# Binder interface chemistry against a retroviral aspartyl protease

The target is a retroviral aspartyl protease from a Nitrospirota bacterium.

Target sequence: MSTFTTRIRVSYPARPSASREIELVVDTGATLTKLPSELLADLGITPTSKKQMVLADSSIITREAGHAWIAIDGTADLVPVSFGARGEPPLLGATALEILGFVVDPIDQKLVPRPLRDK

Starting binder: DRLATLRRLLDRLRGLRPDAPENRERIRELAREFLKNAPEASEAGQEEEVKRLIREFIRENPEHERVRQKLSNYLKAVGPQ

Predicted starting complex, target first:
Amino acid sequence: MSTFTTRIRVSYPARPSASREIELVVDTGATLTKLPSELLADLGITPTSKKQMVLADSSIITREAGHAWIAIDGTADLVPVSFGARGEPPLLGATALEILGFVVDPIDQKLVPRPLRDK
Amino acid sequence: DRLATLRRLLDRLRGLRPDAPENRERIRELAREFLKNAPEASEAGQEEEVKRLIREFIRENPEHERVRQKLSNYLKAVGPQ
């Protein structure tokens, strides 16, 4: 379980120059990156699907999901995100790390580029 | 020309067999590069042409399932239903 934060830039996919920066916890136990619904709405990002999520207490909820353009350290890509309710802490999830090509260095508590697989 | 760049990237994708393991990383890189360039063309007033290029690729290249899904996700993210 990771306990460090990082900074990302988030934008509407067709307007990457109009971005917002957010600091959030890196949580490799979370499948989807969760961003504040208010932030996503301000950027013009709207939900395109609903996803069932399993919470830590094993309960199941339905959460709105969509896609955002996310940049970390000069790497950017289209990333699936969930719409977090008011007051929920934002999280950078495992799918975002895989798409953007990062892994967690748990000793130095930072994101580092993932080595490419030669297969 | 922004559209010419996008067309060249799609042409390079068409030239790579997606079932060949040696092509997987290059295909991933080309798709990422396409999506990095698509917003600039859209902001320059060429959004409908960009969408047309994407829909054409999706229709004509069923073997490129991963690229088709990524491009479809982009269309959903930037357009109304």

All structures and effects here are computed rather than measured, and come from comparing predicted interfaces.

## The binder's fourth helix and the target's Tyr12 loop

The binder mutation Val78→Glu was predicted to destabilize the complex severely. Valine had rested against the target's Pro13 and Ala14, its backbone hydrogen-bonded to target Tyr12, whereas the mutant could not be placed reliably. A carboxylate probably suited this nonpolar patch poorly.

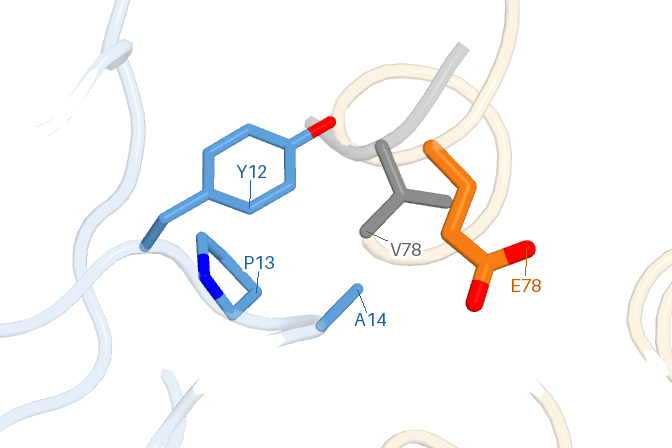
Val78→Glu laid onto the parent's pose near target Tyr12, Pro13 and Ala14, with the old side chain gray, the new one orange and target residues blue. Each close-up shows one of several predicted models, with close polar atoms joined by dashes; the text follows the consensus of the predictions, so the two can differ.

Ala77→Asn also ranked far worse, leaving the binding mode uncertain. Alanine had only grazed the target's Tyr12, Pro13 and His67, but light contact need not mean spare room. The larger, polar amide may have lacked space or hydrogen-bonding partners.

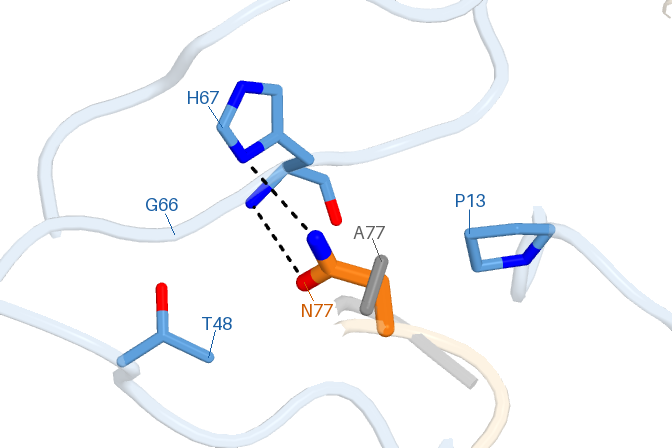
Ala77→Asn with target Pro13, Thr48, Gly66 and His67.

Arg32→Glu + Ala77→Phe underperformed badly in silico and yielded no dependable arrangement. Arg32, on the binder's second helix, had formed a salt bridge with target Asp77 and a hydrogen bond to the backbone of target Ile99. Glutamate could have repelled that aspartate, or phenylalanine could have crowded binder position 77, and the two effects could not be separated.

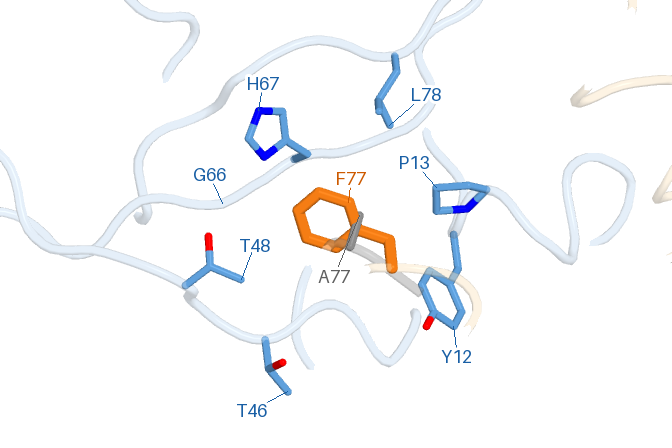
Ala77→Phe among target residues including Tyr12, Pro13, Thr48 and His67.

Glu56→Arg was predicted to be neutral. Neither residue at this third-helix position made lasting contact with the target, which probably explained why a charge reversal was tolerated. The starting binder remained the parent sequence.

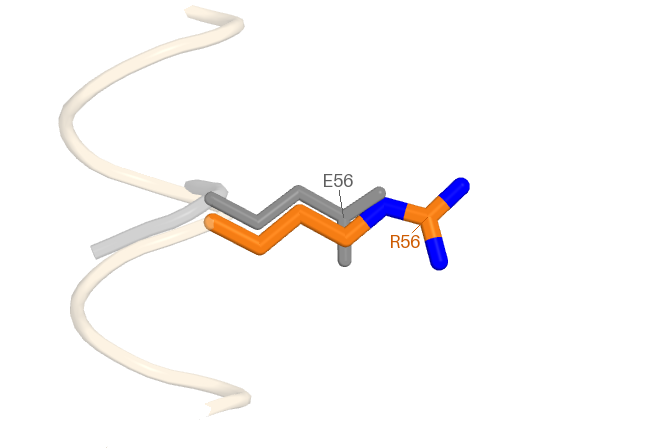
Glu56→Arg, with no target residue close enough to draw.

## Around the target's His67 and Thr48

Asn73→Asp ranked better and was carried forward. On the fourth helix, asparagine had leaned against target His67, and aspartate kept that contact while adding a hydrogen bond. A carboxylate is a strong acceptor and plausibly suited the histidine ring, particularly if the ring carried some positive charge.

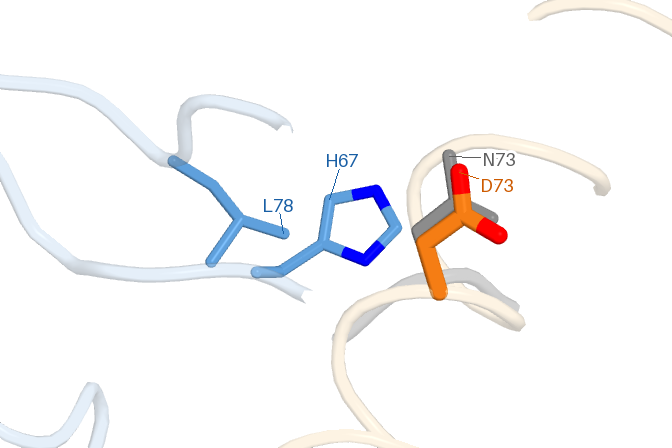
Asn73→Asp with target His67 and Leu78.

The design with Glu47→Ser + Val78→Pro was predicted to be strongly deleterious, and its position on the target was unresolved. Glu47, on the third helix, had merely brushed target Ala14, while Val78 had engaged target Tyr12, Pro13 and Ala14. Proline lacks a backbone NH and distorts helices, making it the likelier cause, although it was not tested alone.

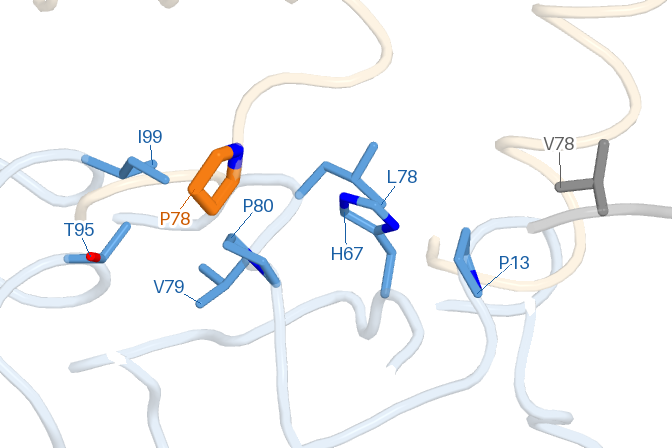
Val78→Pro laid onto the parent's pose, with target residues including Pro13, His67, Leu78 and Ile99.

Tyr74→Phe left the ranking essentially unchanged and was not kept. Both rings lay against target Pro13, and phenylalanine also reached target Leu78. The tyrosine hydroxyl therefore seemed dispensable at this fourth-helix position.

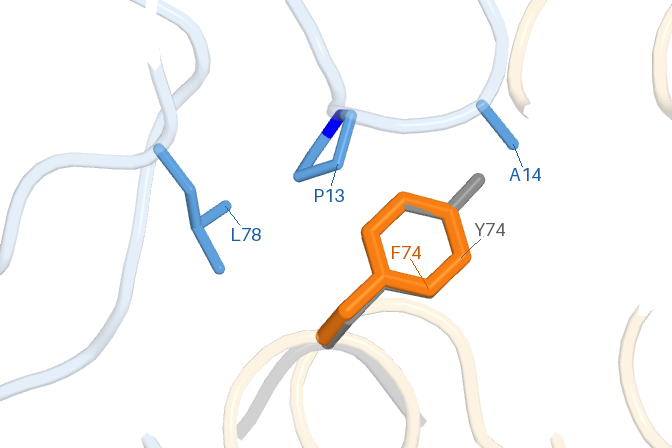
Tyr74→Phe with target Pro13, Ala14 and Leu78.

Glu47→Lys performed about as well as the parent sequence and was also set aside. A glancing contact with target Ala14 gave way to an equally faint one with target Tyr12. This tolerance further suggested that proline had been the problem in the earlier pair.

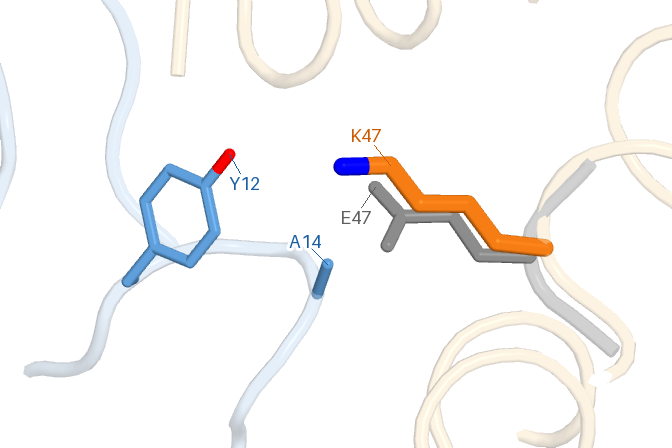
Glu47→Lys with target Tyr12 and Ala14.

Asp73→Asn + Lys76→Leu was predicted to destabilize the complex. Leucine settled against target Thr48, which lysine had scarcely reached, and this time asparagine retained the hydrogen bond to target His67. The contacts thus did not explain the decline. Aspartate's charge may have mattered more than the bond itself, but leucine could also have contributed.

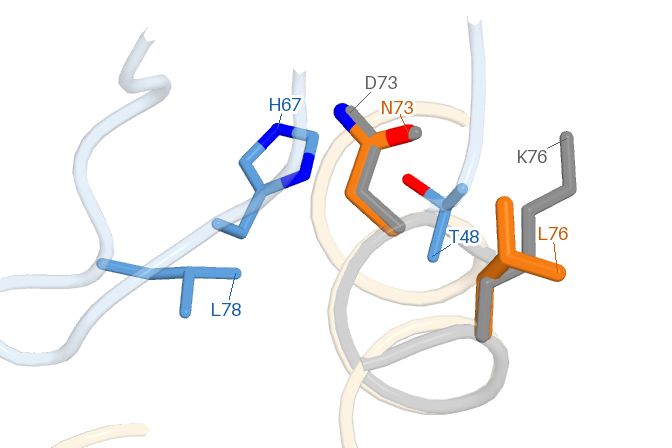
Asp73→Asn + Lys76→Leu with target Thr48, His67 and Leu78.

Glu22→Ala + Lys76→Arg outperformed the parent sequence in silico and replaced it. Arginine made fuller contact with target Thr48 than lysine had, while position 22, on the second helix, stayed clear of the target. Binder Glu43 meanwhile lost a hydrogen bond to target Ser17. Arginine's reach offered a plausible explanation, but neither mutation was isolated.

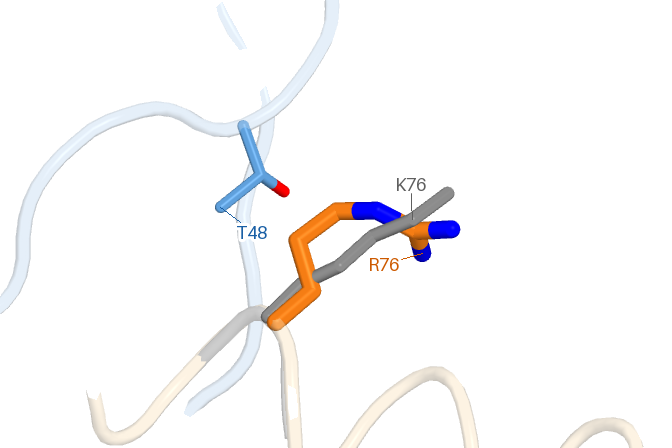
Lys76→Arg with target Thr48.

## The fourth helix and its second-helix neighbors

Glu43→Tyr + Lys70→Tyr ranked far worse, with no credible placement of the binder. Lys70, on the fourth helix, had formed a salt bridge to target Asp77 that tyrosine could not reproduce. Glu43, on the second, had lightly touched target Ala14 and Arg15. Either the lost charge pair or the added bulk could have been responsible.

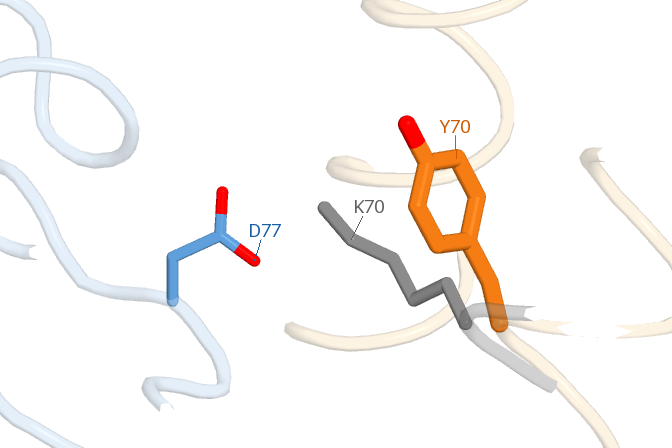
Lys70→Tyr with target Asp77.

For Arg76→Leu + Val78→Tyr, the predicted effect was strongly deleterious and the binding geometry unclear. Arginine had contacted target Thr48, and valine had fitted against target Tyr12 and Ala14. Leucine at 76 had appeared earlier in a design that still docked, so suspicion fell mainly on the large ring at 78.

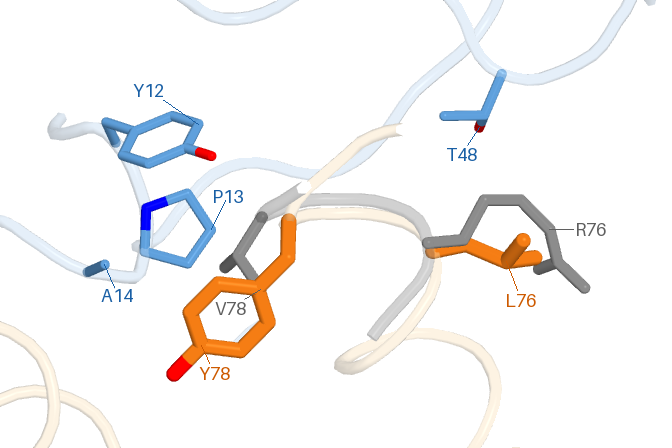
Arg76→Leu + Val78→Tyr with target Tyr12, Pro13, Ala14 and Thr48.

Arg76→His + Ala77→Leu underperformed by a wide margin in silico, and no trustworthy complex emerged. Histidine might have lost arginine's contact with target Thr48, and leucine might have overfilled alanine's place beside target Tyr12, Pro13 and His67. Their separate contributions were unknown.

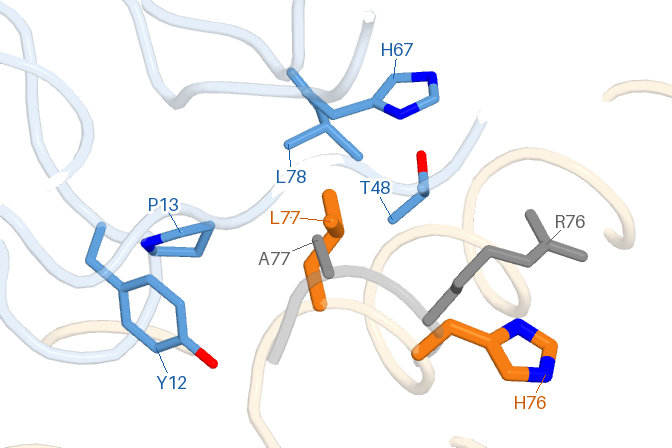
Arg76→His + Ala77→Leu with target Tyr12, Pro13, Thr48, His67 and Leu78.

Leu35→Met + Ala77→Arg was predicted to destabilize the complex greatly, again without a well-defined orientation. Leu35, on the second helix, had made hydrophobic contact with target Trp69 and Leu78. Methionine was a fairly conservative replacement, so the long, charged arginine at 77 seemed the more probable, though unproven, cause.

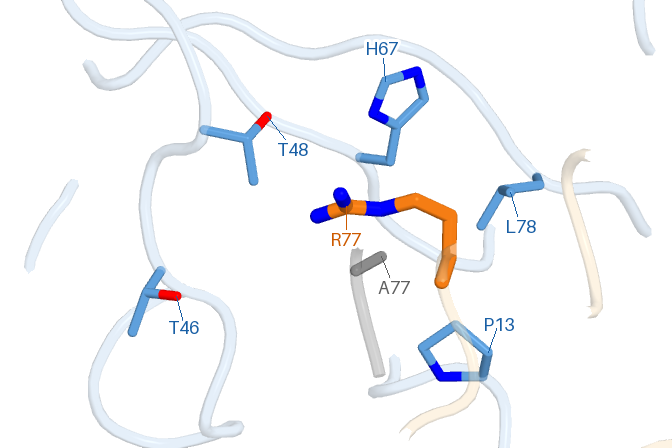
Ala77→Arg with target Pro13, Thr46, Thr48, His67 and Leu78.

## The target's Trp69, Asp77 and adjacent loop

Pro39→Ala was predicted to be highly beneficial and entered the parent sequence. Proline had lain against target Ala14 and Pro16, whereas alanine contacted target Pro16 and Trp69. Binder Ser42 now met target Ala14, and binder Glu43 gained both a backbone-to-backbone hydrogen bond with that alanine and closer contact with target Arg15. Removing proline probably let the second helix settle more snugly along the loop.

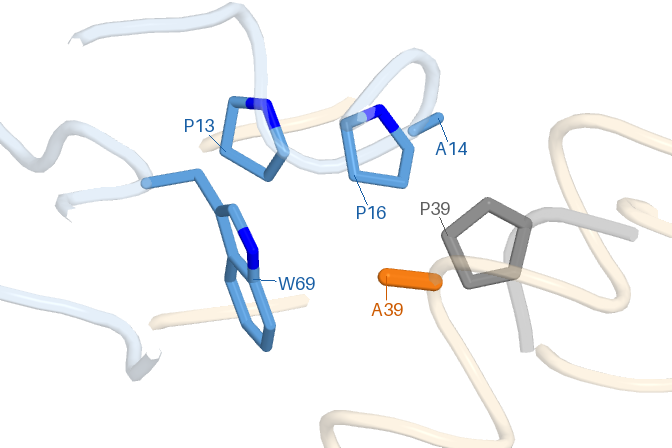
Pro39→Ala with target Pro13, Ala14, Pro16 and Trp69.

Lys36→Val + Ala77→Val ranked about level with the parent sequence and was not adopted. Val36 pressed against target Trp69, which lysine had hardly touched. Val77 contacted target Pro13 and His67 more fully than alanine had, and its backbone hydrogen-bonded to target Tyr12. However, binder Arg32 lost its bonds to target Asp77 and Ile99, so gains and losses may have cancelled. In this setting, position 77 accommodated a compact nonpolar residue larger than alanine.

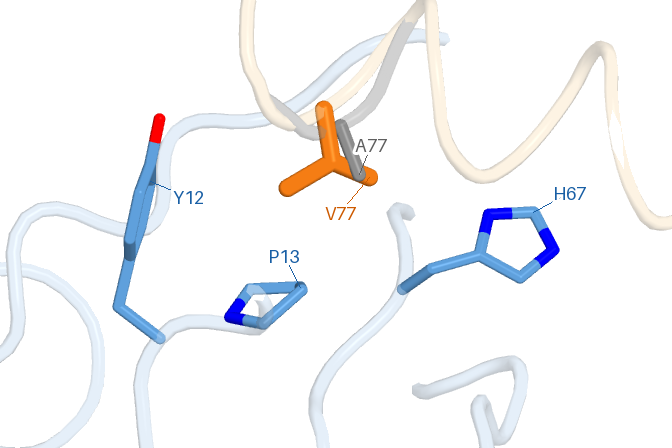
Ala77→Val with target Tyr12, Pro13 and His67.

Val78→Ala ranked worse. Valine's close fit against target Tyr12 and Pro13 dwindled to slight contact, and the backbone hydrogen bond to Tyr12 shifted to binder Gly79. Binder Arg28 gained a salt bridge to target Glu98 and binder Glu29 met target Leu116, but binder Arg32 lost its bridge to target Asp77. Alanine seemed too small to hold the loop as valine had.

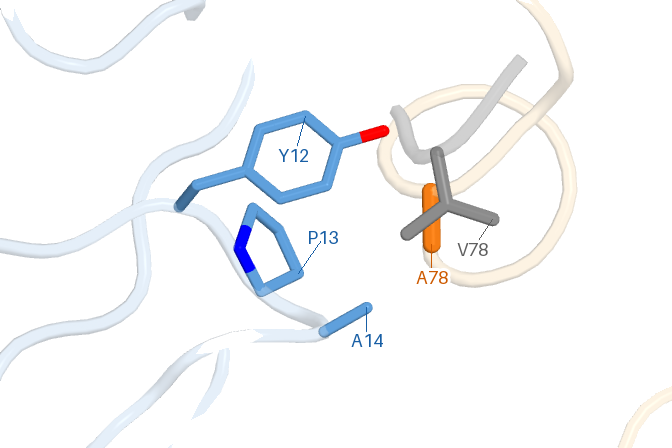
Val78→Ala with target Tyr12, Pro13 and Ala14.

Arg32→Phe + Arg76→Gln was predicted to be deleterious. Phenylalanine preserved arginine's contact with target Thr75 and Asp77, but could provide neither the salt bridge nor the hydrogen bond to the backbone of target Ile99. Glutamine still reached target Thr48. The visible losses lay at position 32, although the mutation at 76 could not be excluded as a cause.

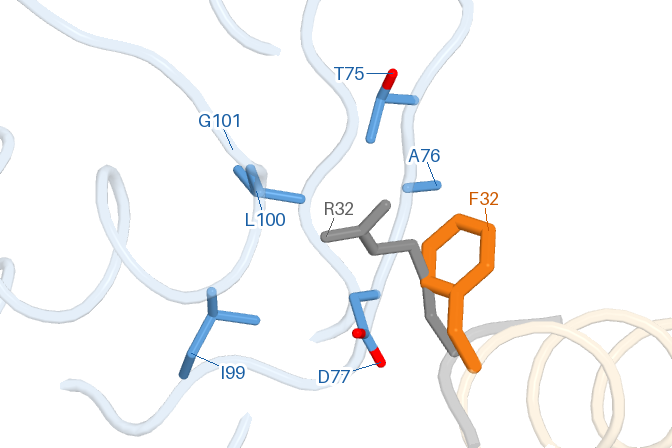
Arg32→Phe with target Thr75, Ala76, Asp77, Ile99, Leu100 and Gly101.

## What the predictions favor at this interface

The best design carried Glu22→Ala + Pro39→Ala + Asn73→Asp + Lys76→Arg. It ranked far better than the starting binder, and its interface was predicted with confidence.

Final binder: DRLATLRRLLDRLRGLRPDAPANRERIRELAREFLKNAAEASEAGQEEEVKRLIREFIRENPEHERVRQKLSDYLRAVGPQ

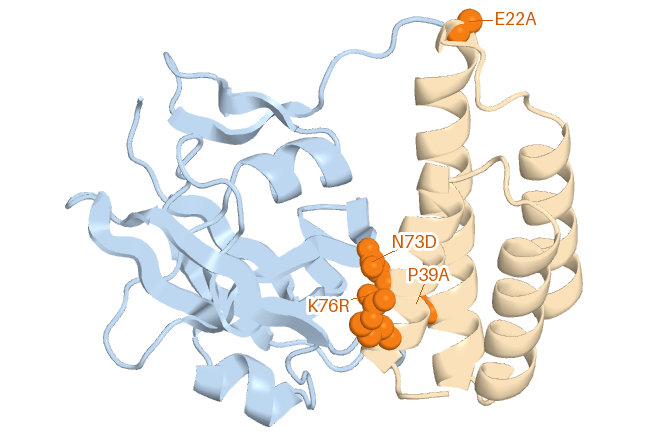
The final complex, with the target pale blue, the binder pale orange and side chains that differ from the start as orange spheres.

The predictions favored a binder that gripped the target's loop from Tyr12 to Ser17 with its second and fourth helices. On the second, alanine suited position 39 much better than proline, with Ser42 and Glu43 following the loop and Leu35 covering target Trp69 and Leu78. On the fourth, the preferred residues were valine at 78, alanine or perhaps valine at 77, and an aromatic ring at 74 against target Pro13.

Around this core, the better-ranked designs placed aspartate at 73 beside target His67, arginine at 76 beside target Thr48, and positive side chains at 32 and 70 facing target Asp77. Only the aspartate's predicted benefit was isolated, and one design lost the Arg32 salt bridge without falling in rank. Binder positions 47 and 56 tolerated charge reversal.

The predictions argued against removing the positive charges near target Asp77, shrinking binder Val78 or replacing it with proline, and, most consistently, putting polar, charged or bulky side chains at binder positions 77 and 78.